# Mutating a nanobody against a molybdopterin synthase subunit

The target is the molybdopterin synthase sulfur carrier subunit from Enterococcus.

Target sequence: MKVTVKLFGPLREQITDEAVCILTEKVDRKIILQAMQKAYPLYTKEIASCSTAVDQCFVDEIPVVITAASEIALIPPVSGG

Starting nanobody, numbered sequentially along the chain: QVQLQESGGGLVQAGDSLRLSCTTSGSTSSILAMGWFRQAPGEEREFGASISSSGSTSYADSVKGRFTISRDNAKNTVYLQMNSLKAEDTAVYYCAAFARVGPAPSDLINYWGQGTQVTVSS

In silico complex, binder last:
């Protein structure tokens, strides 16, 4: 299904505020990041470092079910550099 | 539209250097980032290096410290300087560009070159 993914920090500045990608109904962090890397391959490293959230809840290894109305976000790390 | 032309590939010995070039034409002002990917036989295409329109660079861990991406805006050309080449660097190298051609999210487009072969013998 097509979903909107909200971008922050360097990804927002370099790409767009909201991206579109294709995801399955059941997702974890790896699935979300891989879909984003397929859509934006030049940002592969930046995407790989992000956390993922669905409806303001962090998603890591435990999958969640999404709909087209779900709010998905890539959150860049807070990094010392 | 954006067109990409790679050059500079070839056969070299381990430890040698090569410089790849990627010249862009067409709607070059719409380009937000460019970079290099590579694909070894039987493997998926993998990220190598990128450079943004602001000059920010990013590298895959496998090439960091050995490869340098740079840009010459006057020539619409992006370079990949590959030093200390190893046999595992053998691959087809693809130039890519990411461009915004309109205001919608569907107007963010990836363009790919045809690839140039780099072969590193021991």
């Amino acid at each position: 299904m097509k979903v909107t993914v909200k971008l922050f920090g360097p990804l927002r500045e370099q790409i767009t505020d909201e991206a579109v990608c294709i995801l399955t109904e059941k997702v974890d962090r790896k699935i979300i990041l891989q879909a984003m890397q397929k859509a934006y391959p030049l940002y592969t490293k930046e995407i790989a470092s992000c956390s993922t959230a669905v409806d303001q809840c962090f998603v890591d290894e435990i999958p969640v079910v999404i709909t087209a109305a779900s709010e998905i976000a890539l959150i860049p790390p807070v990094s010392g550099g | 539209q954006v067109q990409l032309q790679e050059s500079g590939g070839g056969l070299v010995q381990a430890g040698d250097s090569l410089r790849l070039s990627c010249t862009t034409s067409g709607s070059t002002s719409s380009i937000l980032a460019m970079g290099w990917f590579r694909q070894a036989p039987g493997e998926e295409r993998e990220f190598g290096a990128s450079i943004s329109s602001s000059g920010s660079t990013s590298y895959a861990d496998s090439v960091k410290g050995r490869f340098t991406i740079s840009r010459d805006n006057a020539k619409n050309t992006v370079y990949l300087q590959m030093n200390s080449l190893k046999a595992e660097d053998t691959a087809v190298y693809y130039c890519a560009a990411f461009a915004r051609v309109g205001p919608a999210p569907s107007d963010l487009i990836n363009y790919w070159g045809q690839g140039t072969q780099v072969t590193v013998s021991s």

All structures and binding changes described here are computed predictions, not experimental observations.

## CDR3 and its neighbouring loops

Trial 1 makes Met34Thr and Leu108Val. With these mutations, the binder is predicted to hold the target less firmly than the reference (the best design so far, here the starting one), which is kept. In CDR3, Leu108 rests against target Thr16, whereas the shorter valine only grazes target Tyr40. In CDR1, position 34 skims target Leu42 either way. Binder Ala33 gains contact with that leucine, but the lost reach at 108 may matter more.

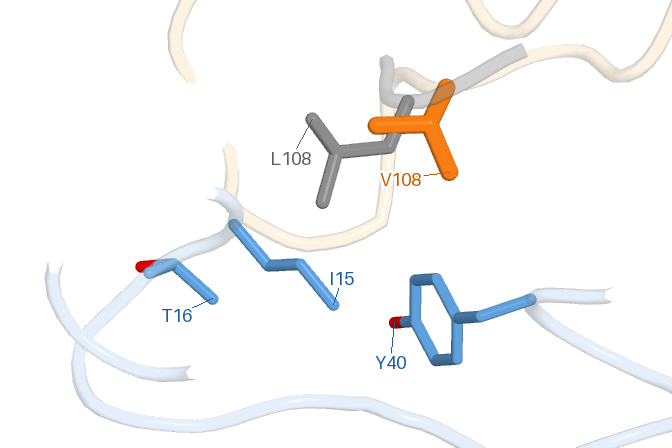
Leu108Val beside target Ile15, Thr16 and Tyr40, with the old side chain gray, the new one orange and target residues blue. These views use one predicted model apiece and draw its polar contacts as dashes; the description keeps to bonds found in a majority of the models.

Trial 2 evaluates Leu32Met and Asn110Met, and the computed call on binding is strongly unfavorable. The variant cannot be placed reliably on the target. In the reference, CDR1's Leu32 brushes target Gln14 and Tyr43, while CDR3's Asn110 hydrogen-bonds to the backbone of target Ala39 and lies against Pro41. Methionine lacks the amide for that bond, a plausible cost.

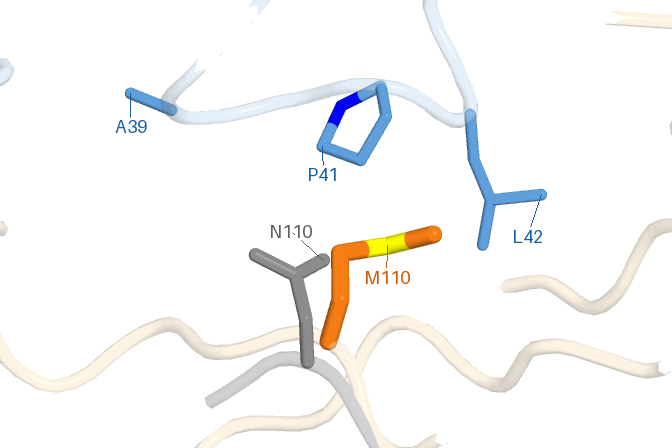
Asn110Met overlaid on the reference pose, near target Ala39, Pro41 and Leu42.

In trial 3, the Leu32Met and Gly35Met substitutions sharply reduce predicted affinity. No dependable binding arrangement emerges. Gly35 in CDR1 sits just within reach of target Leu42, so a long side chain could crowd that spot. However, Leu32Met is shared with the previous trial and could contribute to both losses.

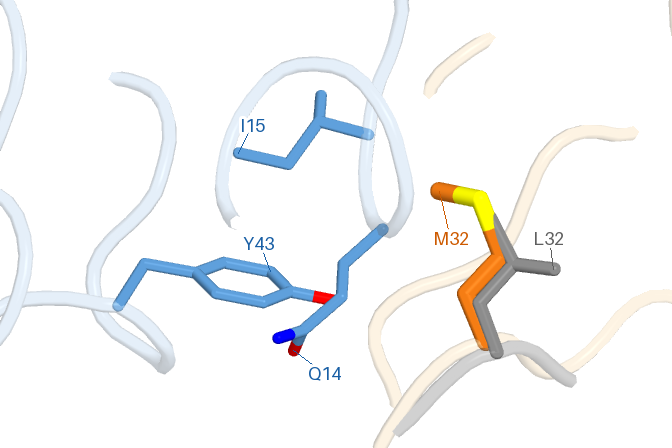
Leu32Met overlaid on the reference pose, near target Gln14, Ile15 and Tyr43.

Trial 4 makes Ser58Arg and Arg100Gly. With them, the binder is expected to hold the target far less firmly, and its position becomes uncertain. Ser58 in CDR2 lies at the fringe of target Lys45 and Glu46, where an arginine would meet both repulsion and attraction. In CDR3, glycine removes the side chain with which Arg100 hydrogen-bonds to the backbone of target Ile15. Either change could be responsible.

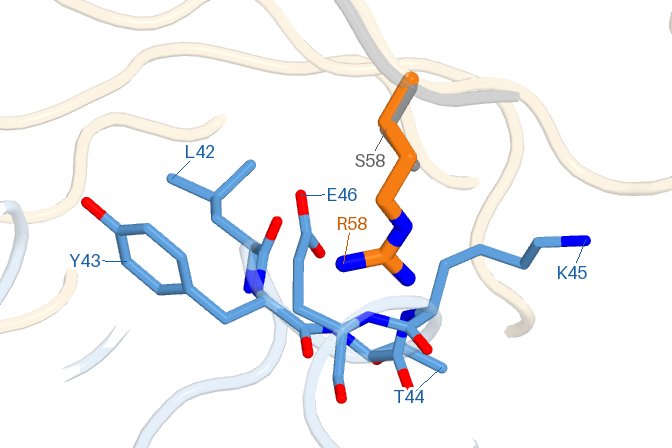
Ser58Arg overlaid on the reference pose, along target Leu42 to Glu46.

Trial 5 evaluates Leu32Tyr and Ser52Ala, and the predicted effect is strongly unfavorable. The modelled complex is too uncertain to show new contacts. Both original residues lightly touch target Gln14, with Ser52 approaching from CDR2. Every pair that replaces Leu32 has fared badly, suggesting that this leucine may help shape CDR1 despite its slight contact.

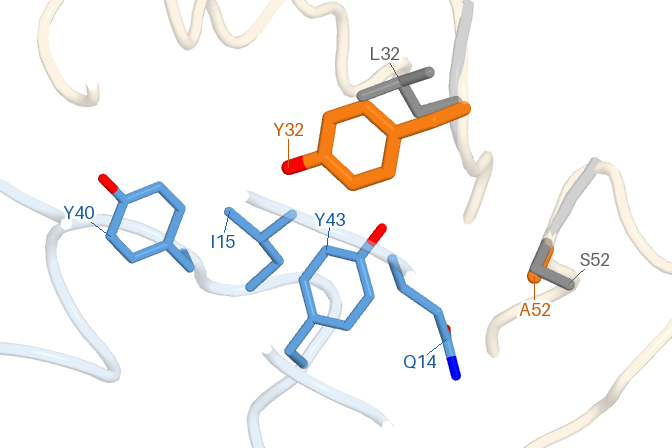
Leu32Tyr and Ser52Ala overlaid on the reference pose, near target Gln14, Ile15, Tyr40 and Tyr43.

In trial 6, the Phe98Leu and Leu108Trp substitutions reduce predicted affinity. Phe98 in CDR3 nestles among target Ile15, Tyr40 and Tyr43, and the smaller leucine retains only Tyr40. Trp108 covers target Ile15 as well as Thr16, while binder Ala33 and Ser50 gain contact with target Leu42, and Ala33 with Tyr43. These gains evidently do not compensate, and the starting design remains the reference.

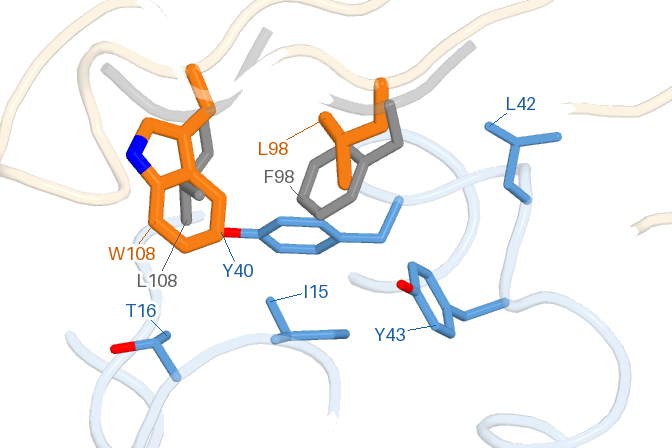
Phe98Leu and Leu108Trp among target Ile15, Thr16, Tyr40, Leu42 and Tyr43.

Trial 7 makes Phe98Leu and Ser106Gly. With this pair, the binder is predicted to hold the target more firmly, and both mutations enter the reference. Leu98 gives up target Ile15 but keeps Tyr40 and Tyr43. Position 106 in CDR3, previously without steady contact, now skims target Val20.

The surrounding interface also shifts. Binder Ala33 meets target Tyr43, binder Phe47 meets Leu42 and binder Pro105 meets Glu18, while Arg100 loses its backbone bond and Leu108 leaves target Thr16. Glycine's flexibility may let CDR3 settle differently. Since Phe98Leu also appears in trial 6, its partner mutation seems to matter.

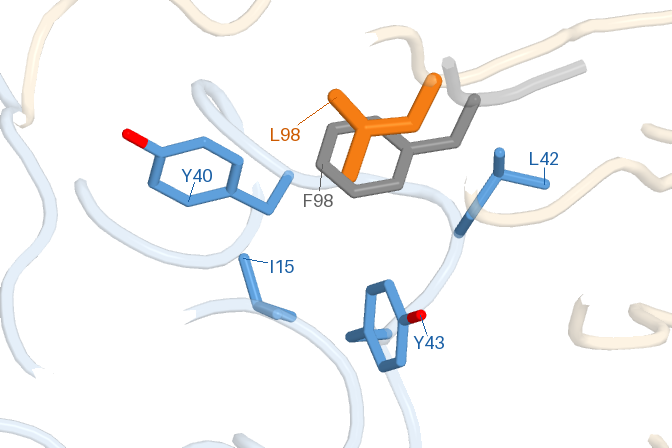
Phe98Leu among target Ile15, Tyr40, Leu42 and Tyr43.

## Around target Pro41 and Leu42

Trial 8 evaluates Ser50Asp and the reversal Leu98Phe, and the computed call is strongly unfavorable. No credible complex results. Ser50 in CDR2 touches target Leu42 and donates a hydrogen bond to its backbone. Charged aspartate cannot donate that bond and would sit near target Glu46, another acid. It is the likelier culprit, since the starting design accommodates Phe98 where Leu98 now meets target Tyr40 and Tyr43.

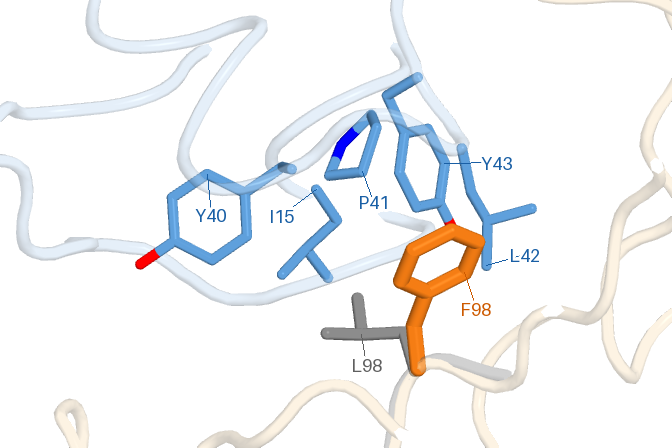
Leu98Phe overlaid on the reference pose, near target Ile15 and Tyr40 to Tyr43.

In trial 9, the Ser50Leu and Asn110Leu substitutions greatly reduce predicted affinity. Leu50 lies against target Leu42 and Tyr43, and Leu110 against Pro41 and Leu42, but the hydrogen bonds from these positions to the target backbone disappear. Binder Leu98 also loses target Tyr40, and framework Trp112 loses Pro41. A new bond from binder Ser58 to target Glu46 does not rescue the pair. Nonpolar contact seems a poor exchange for satisfying backbone groups here.

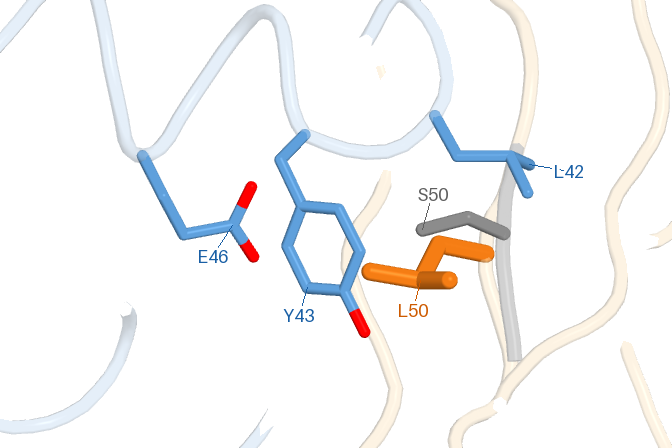
Ser50Leu beside target Leu42, Tyr43 and Glu46.

Trial 10 makes Gly35Asn and Pro105His. With them, the binder is expected to hold the target much less firmly, and its placement is unresolved. Asparagine adds polar bulk where Gly35 skims target Leu42. Histidine replaces the proline that rests against target Glu18 and probably stiffens CDR3. The two effects cannot be separated.

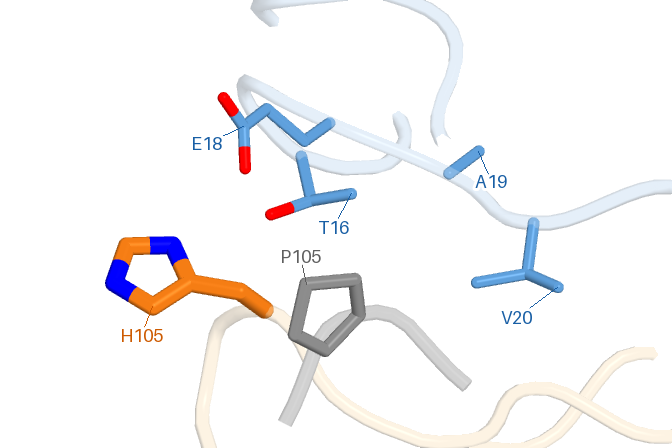
Pro105His overlaid on the reference pose, near target Thr16, Glu18, Ala19 and Val20.

Trial 11 evaluates Gly35Thr and Ala97Asn, and the predicted effect is strongly unfavorable. The way the partners meet is left in doubt. Gly35 and CDR3's Ala97 are both tiny residues at the edge of target Leu42. Their smallness may leave room for that leucine, which larger polar side chains would crowd.

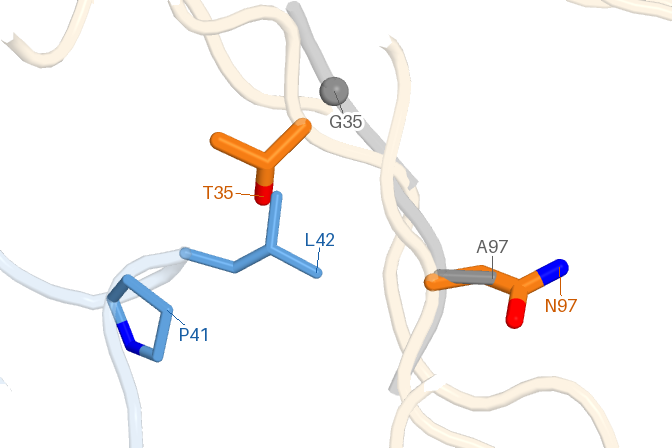
Gly35Thr and Ala97Asn overlaid on the reference pose, near target Pro41 and Leu42.

In trial 12, the Gly35Asn and Asn110Lys substitutions sharply reduce predicted affinity, with no trustworthy structure for the complex. Asn35 again adds bulk near target Leu42. Lysine can donate hydrogen bonds, but may be too long to reproduce Asn110's fit against target Ala39 and Pro41. The reference still carries only the mutations from trial 7.

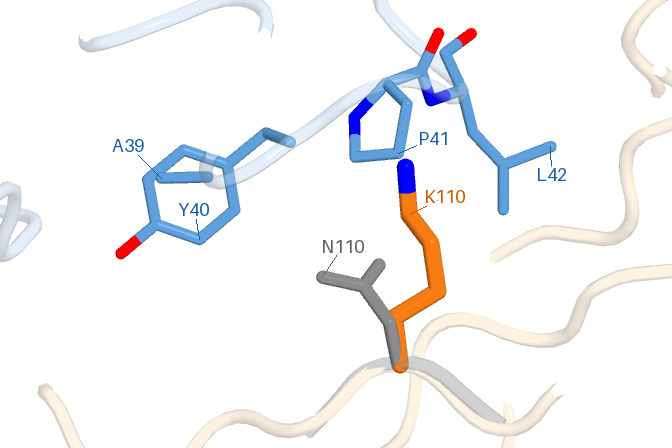
Asn110Lys overlaid on the reference pose, along target Ala39 to Leu42.

## CDR2 and the surface around target Gln14

Trial 13 makes Ser53Trp and Ser54Asn in CDR2. With them, the binder is predicted to hold the target more firmly, and both are carried forward. Neither serine makes steady contact. Trp53 now lies against target Gln14 and hydrogen-bonds to its backbone, a role suited to a broad ring with an NH donor. Asn54 only brushes target Glu13 and Gln14.

Binder Ser52 also settles against target Gln14 and forms hydrogen bonds to it and to Tyr43. The contacts point toward the tryptophan as the larger contributor, though neither mutation is tested alone.

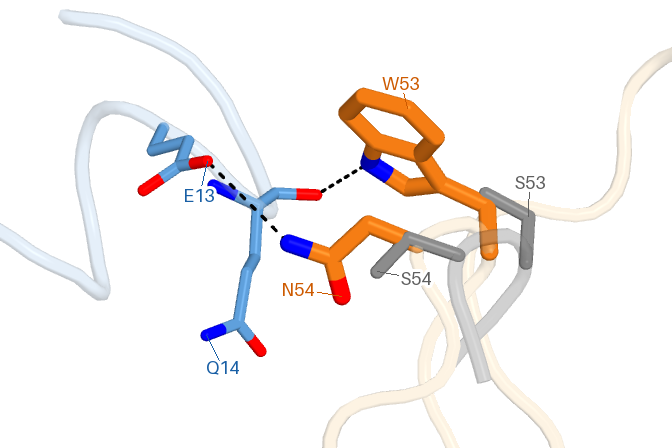
Ser53Trp and Ser54Asn beside target Glu13 and Gln14.

Trial 14 evaluates Met34Thr and Ser50Arg, and the computed call is favorable. Both join the reference. Arg50 preserves the serine's contact and backbone bond with target Leu42. It also lies along target Tyr43, hydrogen-bonds to Gln14 and forms a salt bridge with Glu46. A long chain ending in a charged donor suits this mix of nonpolar and polar neighbours.

Binder Ser58 gains a bond to target Glu46, and Leu98 trades target Tyr43 for Ile15. Thr34, also present in trial 1, barely reaches target Leu42, just like the methionine, so arginine probably drives the gain.

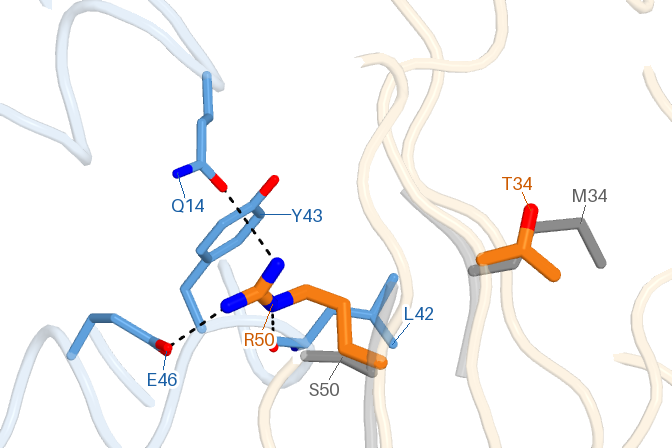
Ser50Arg and Met34Thr near target Gln14, Leu42, Tyr43 and Glu46.

In trial 15, the Arg50Gln and Arg100Gly substitutions greatly reduce predicted affinity. The binder finds no well-defined position. Glutamine is shorter than Arg50 and cannot form its salt bridge with target Glu46. Glycine removes the hydrogen bond that Arg100 makes to target Thr16 in the current reference. Arg100Gly also accompanies the loss in trial 4, so position 50 cannot take all the blame.

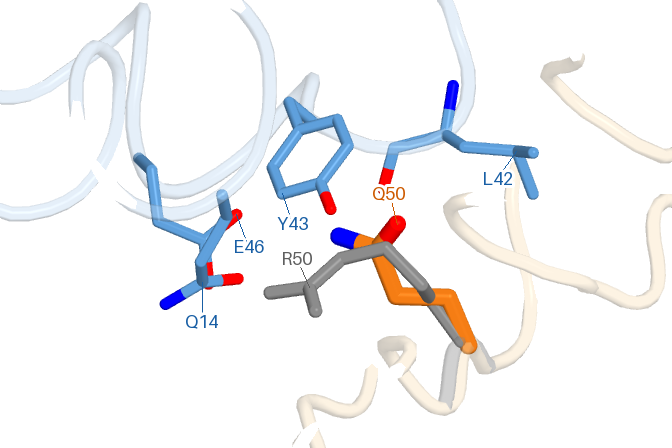
Arg50Gln overlaid on the reference pose, near target Gln14, Leu42, Tyr43 and Glu46.

Trial 16 makes Ala33Asp and Leu108Gly. With them, the binder is expected to hold the target far less firmly. Asp33 keeps alanine's contact with target Tyr43 and adds a hydrogen bond, but brings a charge into a largely nonpolar spot. Gly108 abandons target Thr16 and Tyr40, which the leucine covers in this reference. Binder Trp53 no longer rests on target Gln14, Leu98 leaves Ile15, and Arg100 loses its bond to Thr16. The new bond appears to be outweighed by this wider loosening.

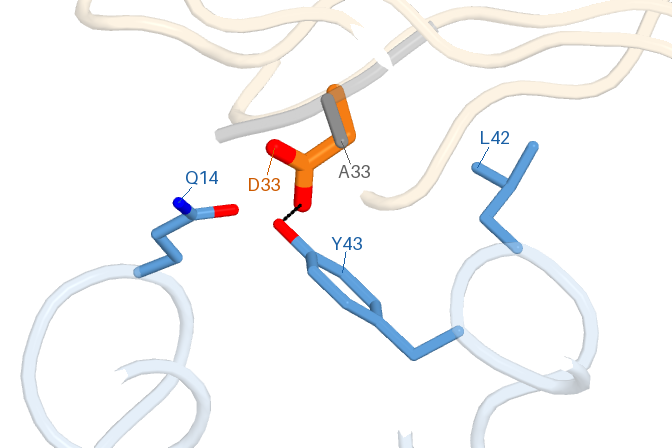
Ala33Asp near target Gln14, Leu42 and Tyr43.

Trial 17 evaluates Arg50Lys and Ser52Ala, and the predicted effect is about neutral, leaving the reference unchanged. Lys50 loses the bond to target Leu42's backbone but keeps the Glu46 salt bridge, the Gln14 bond and the contact with Leu42 and Tyr43. Ala52 still touches target Gln14 without serine's hydrogen bonds. Binder Leu98 regains target Tyr43 and Leu108 reaches Ile15, perhaps offsetting these losses. With a long, positive side chain at 50, the missing bonds seem dispensable.

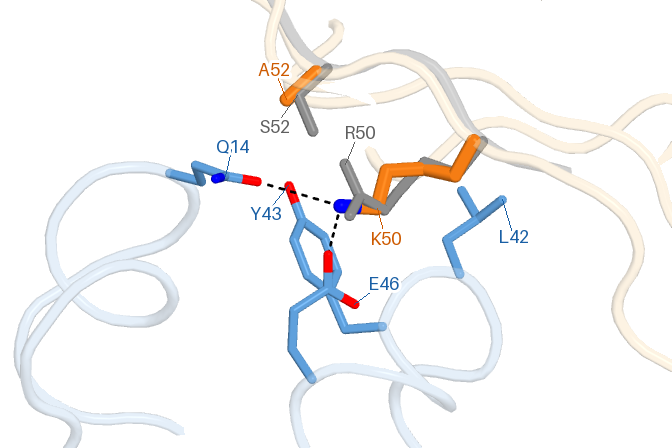
Arg50Lys and Ser52Ala near target Gln14, Leu42, Tyr43 and Glu46.

In trial 18, the Ala33Met and Arg50Phe substitutions sharply reduce predicted affinity. Met33 extends alanine's contact from target Tyr43 to Leu42. Phe50 touches target Leu42, Tyr43 and Glu46, but offers neither hydrogen bonds nor a salt bridge. Binder Ser52 loses its bonds to target Gln14 and Tyr43, and Phe47 leaves Thr44, although binder Ala96 and Pro105 pick up target Leu42 and Ala19, respectively. As in trial 9, added nonpolar contact seems unable to replace the polar interactions.

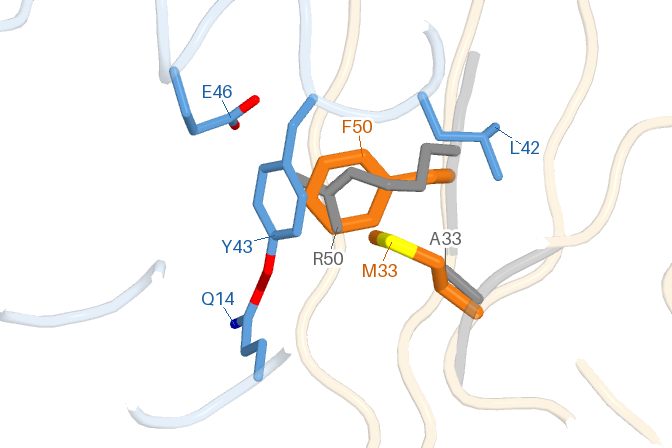
Arg50Phe and Ala33Met near target Gln14, Leu42, Tyr43 and Glu46.

## The assembled interface

The best design is the one from trial 14, carrying Met34Thr, Ser50Arg, Ser53Trp, Ser54Asn, Phe98Leu and Ser106Gly. It is predicted to bind far better than the starting nanobody, and its interface is modelled with confidence.

Final sequence: QVQLQESGGGLVQAGDSLRLSCTTSGSTSSILATGWFRQAPGEEREFGARISWNGSTSYADSVKGRFTISRDNAKNTVYLQMNSLKAEDTAVYYCAALARVGPAPGDLINYWGQGTQVTVSS

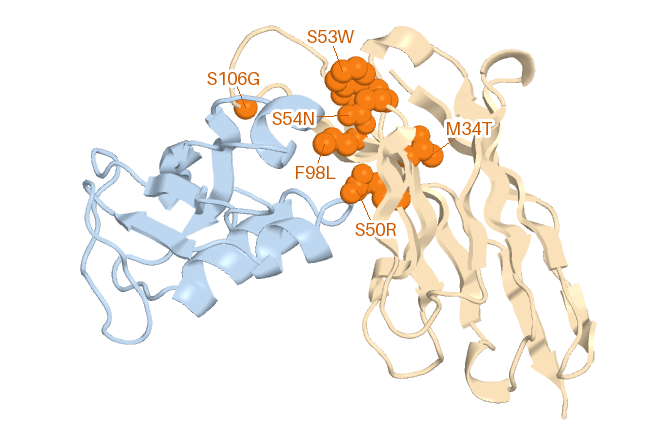
The whole final complex, with the target pale blue, the binder pale orange and side chains that differ from the start as orange spheres.

The predictions favor a nonpolar surround for target Pro41 and Leu42, supplied by framework Phe37, Phe47 and Trp112, with small residues at binder positions 35 and 97. Framework Asp61 pairs with target Lys45. These framework residues are never varied, so their importance is inferred from contacts alone.

In CDR2, the predictions favor a long, positive side chain at 50, arginine or lysine, to reach target Gln14 and Glu46. Tryptophan at 53, introduced alongside Asn54, covers target Gln14, with support from Ser52. In CDR3, they favor leucines at 98 and 108 against target Ile15, Thr16 and Tyr40, together with Gly106. They also favor keeping Arg100 bonded to target Thr16 and Asn110 to the backbone of Ala39.

The changes to avoid are acidic or purely nonpolar residues at binder position 50, added bulk at 33 or 35, and replacement of Leu32, Arg100, Leu108 or Asn110. All occur in variants with weaker predicted binding, though always beside another mutation, so each caution rests on paired evidence.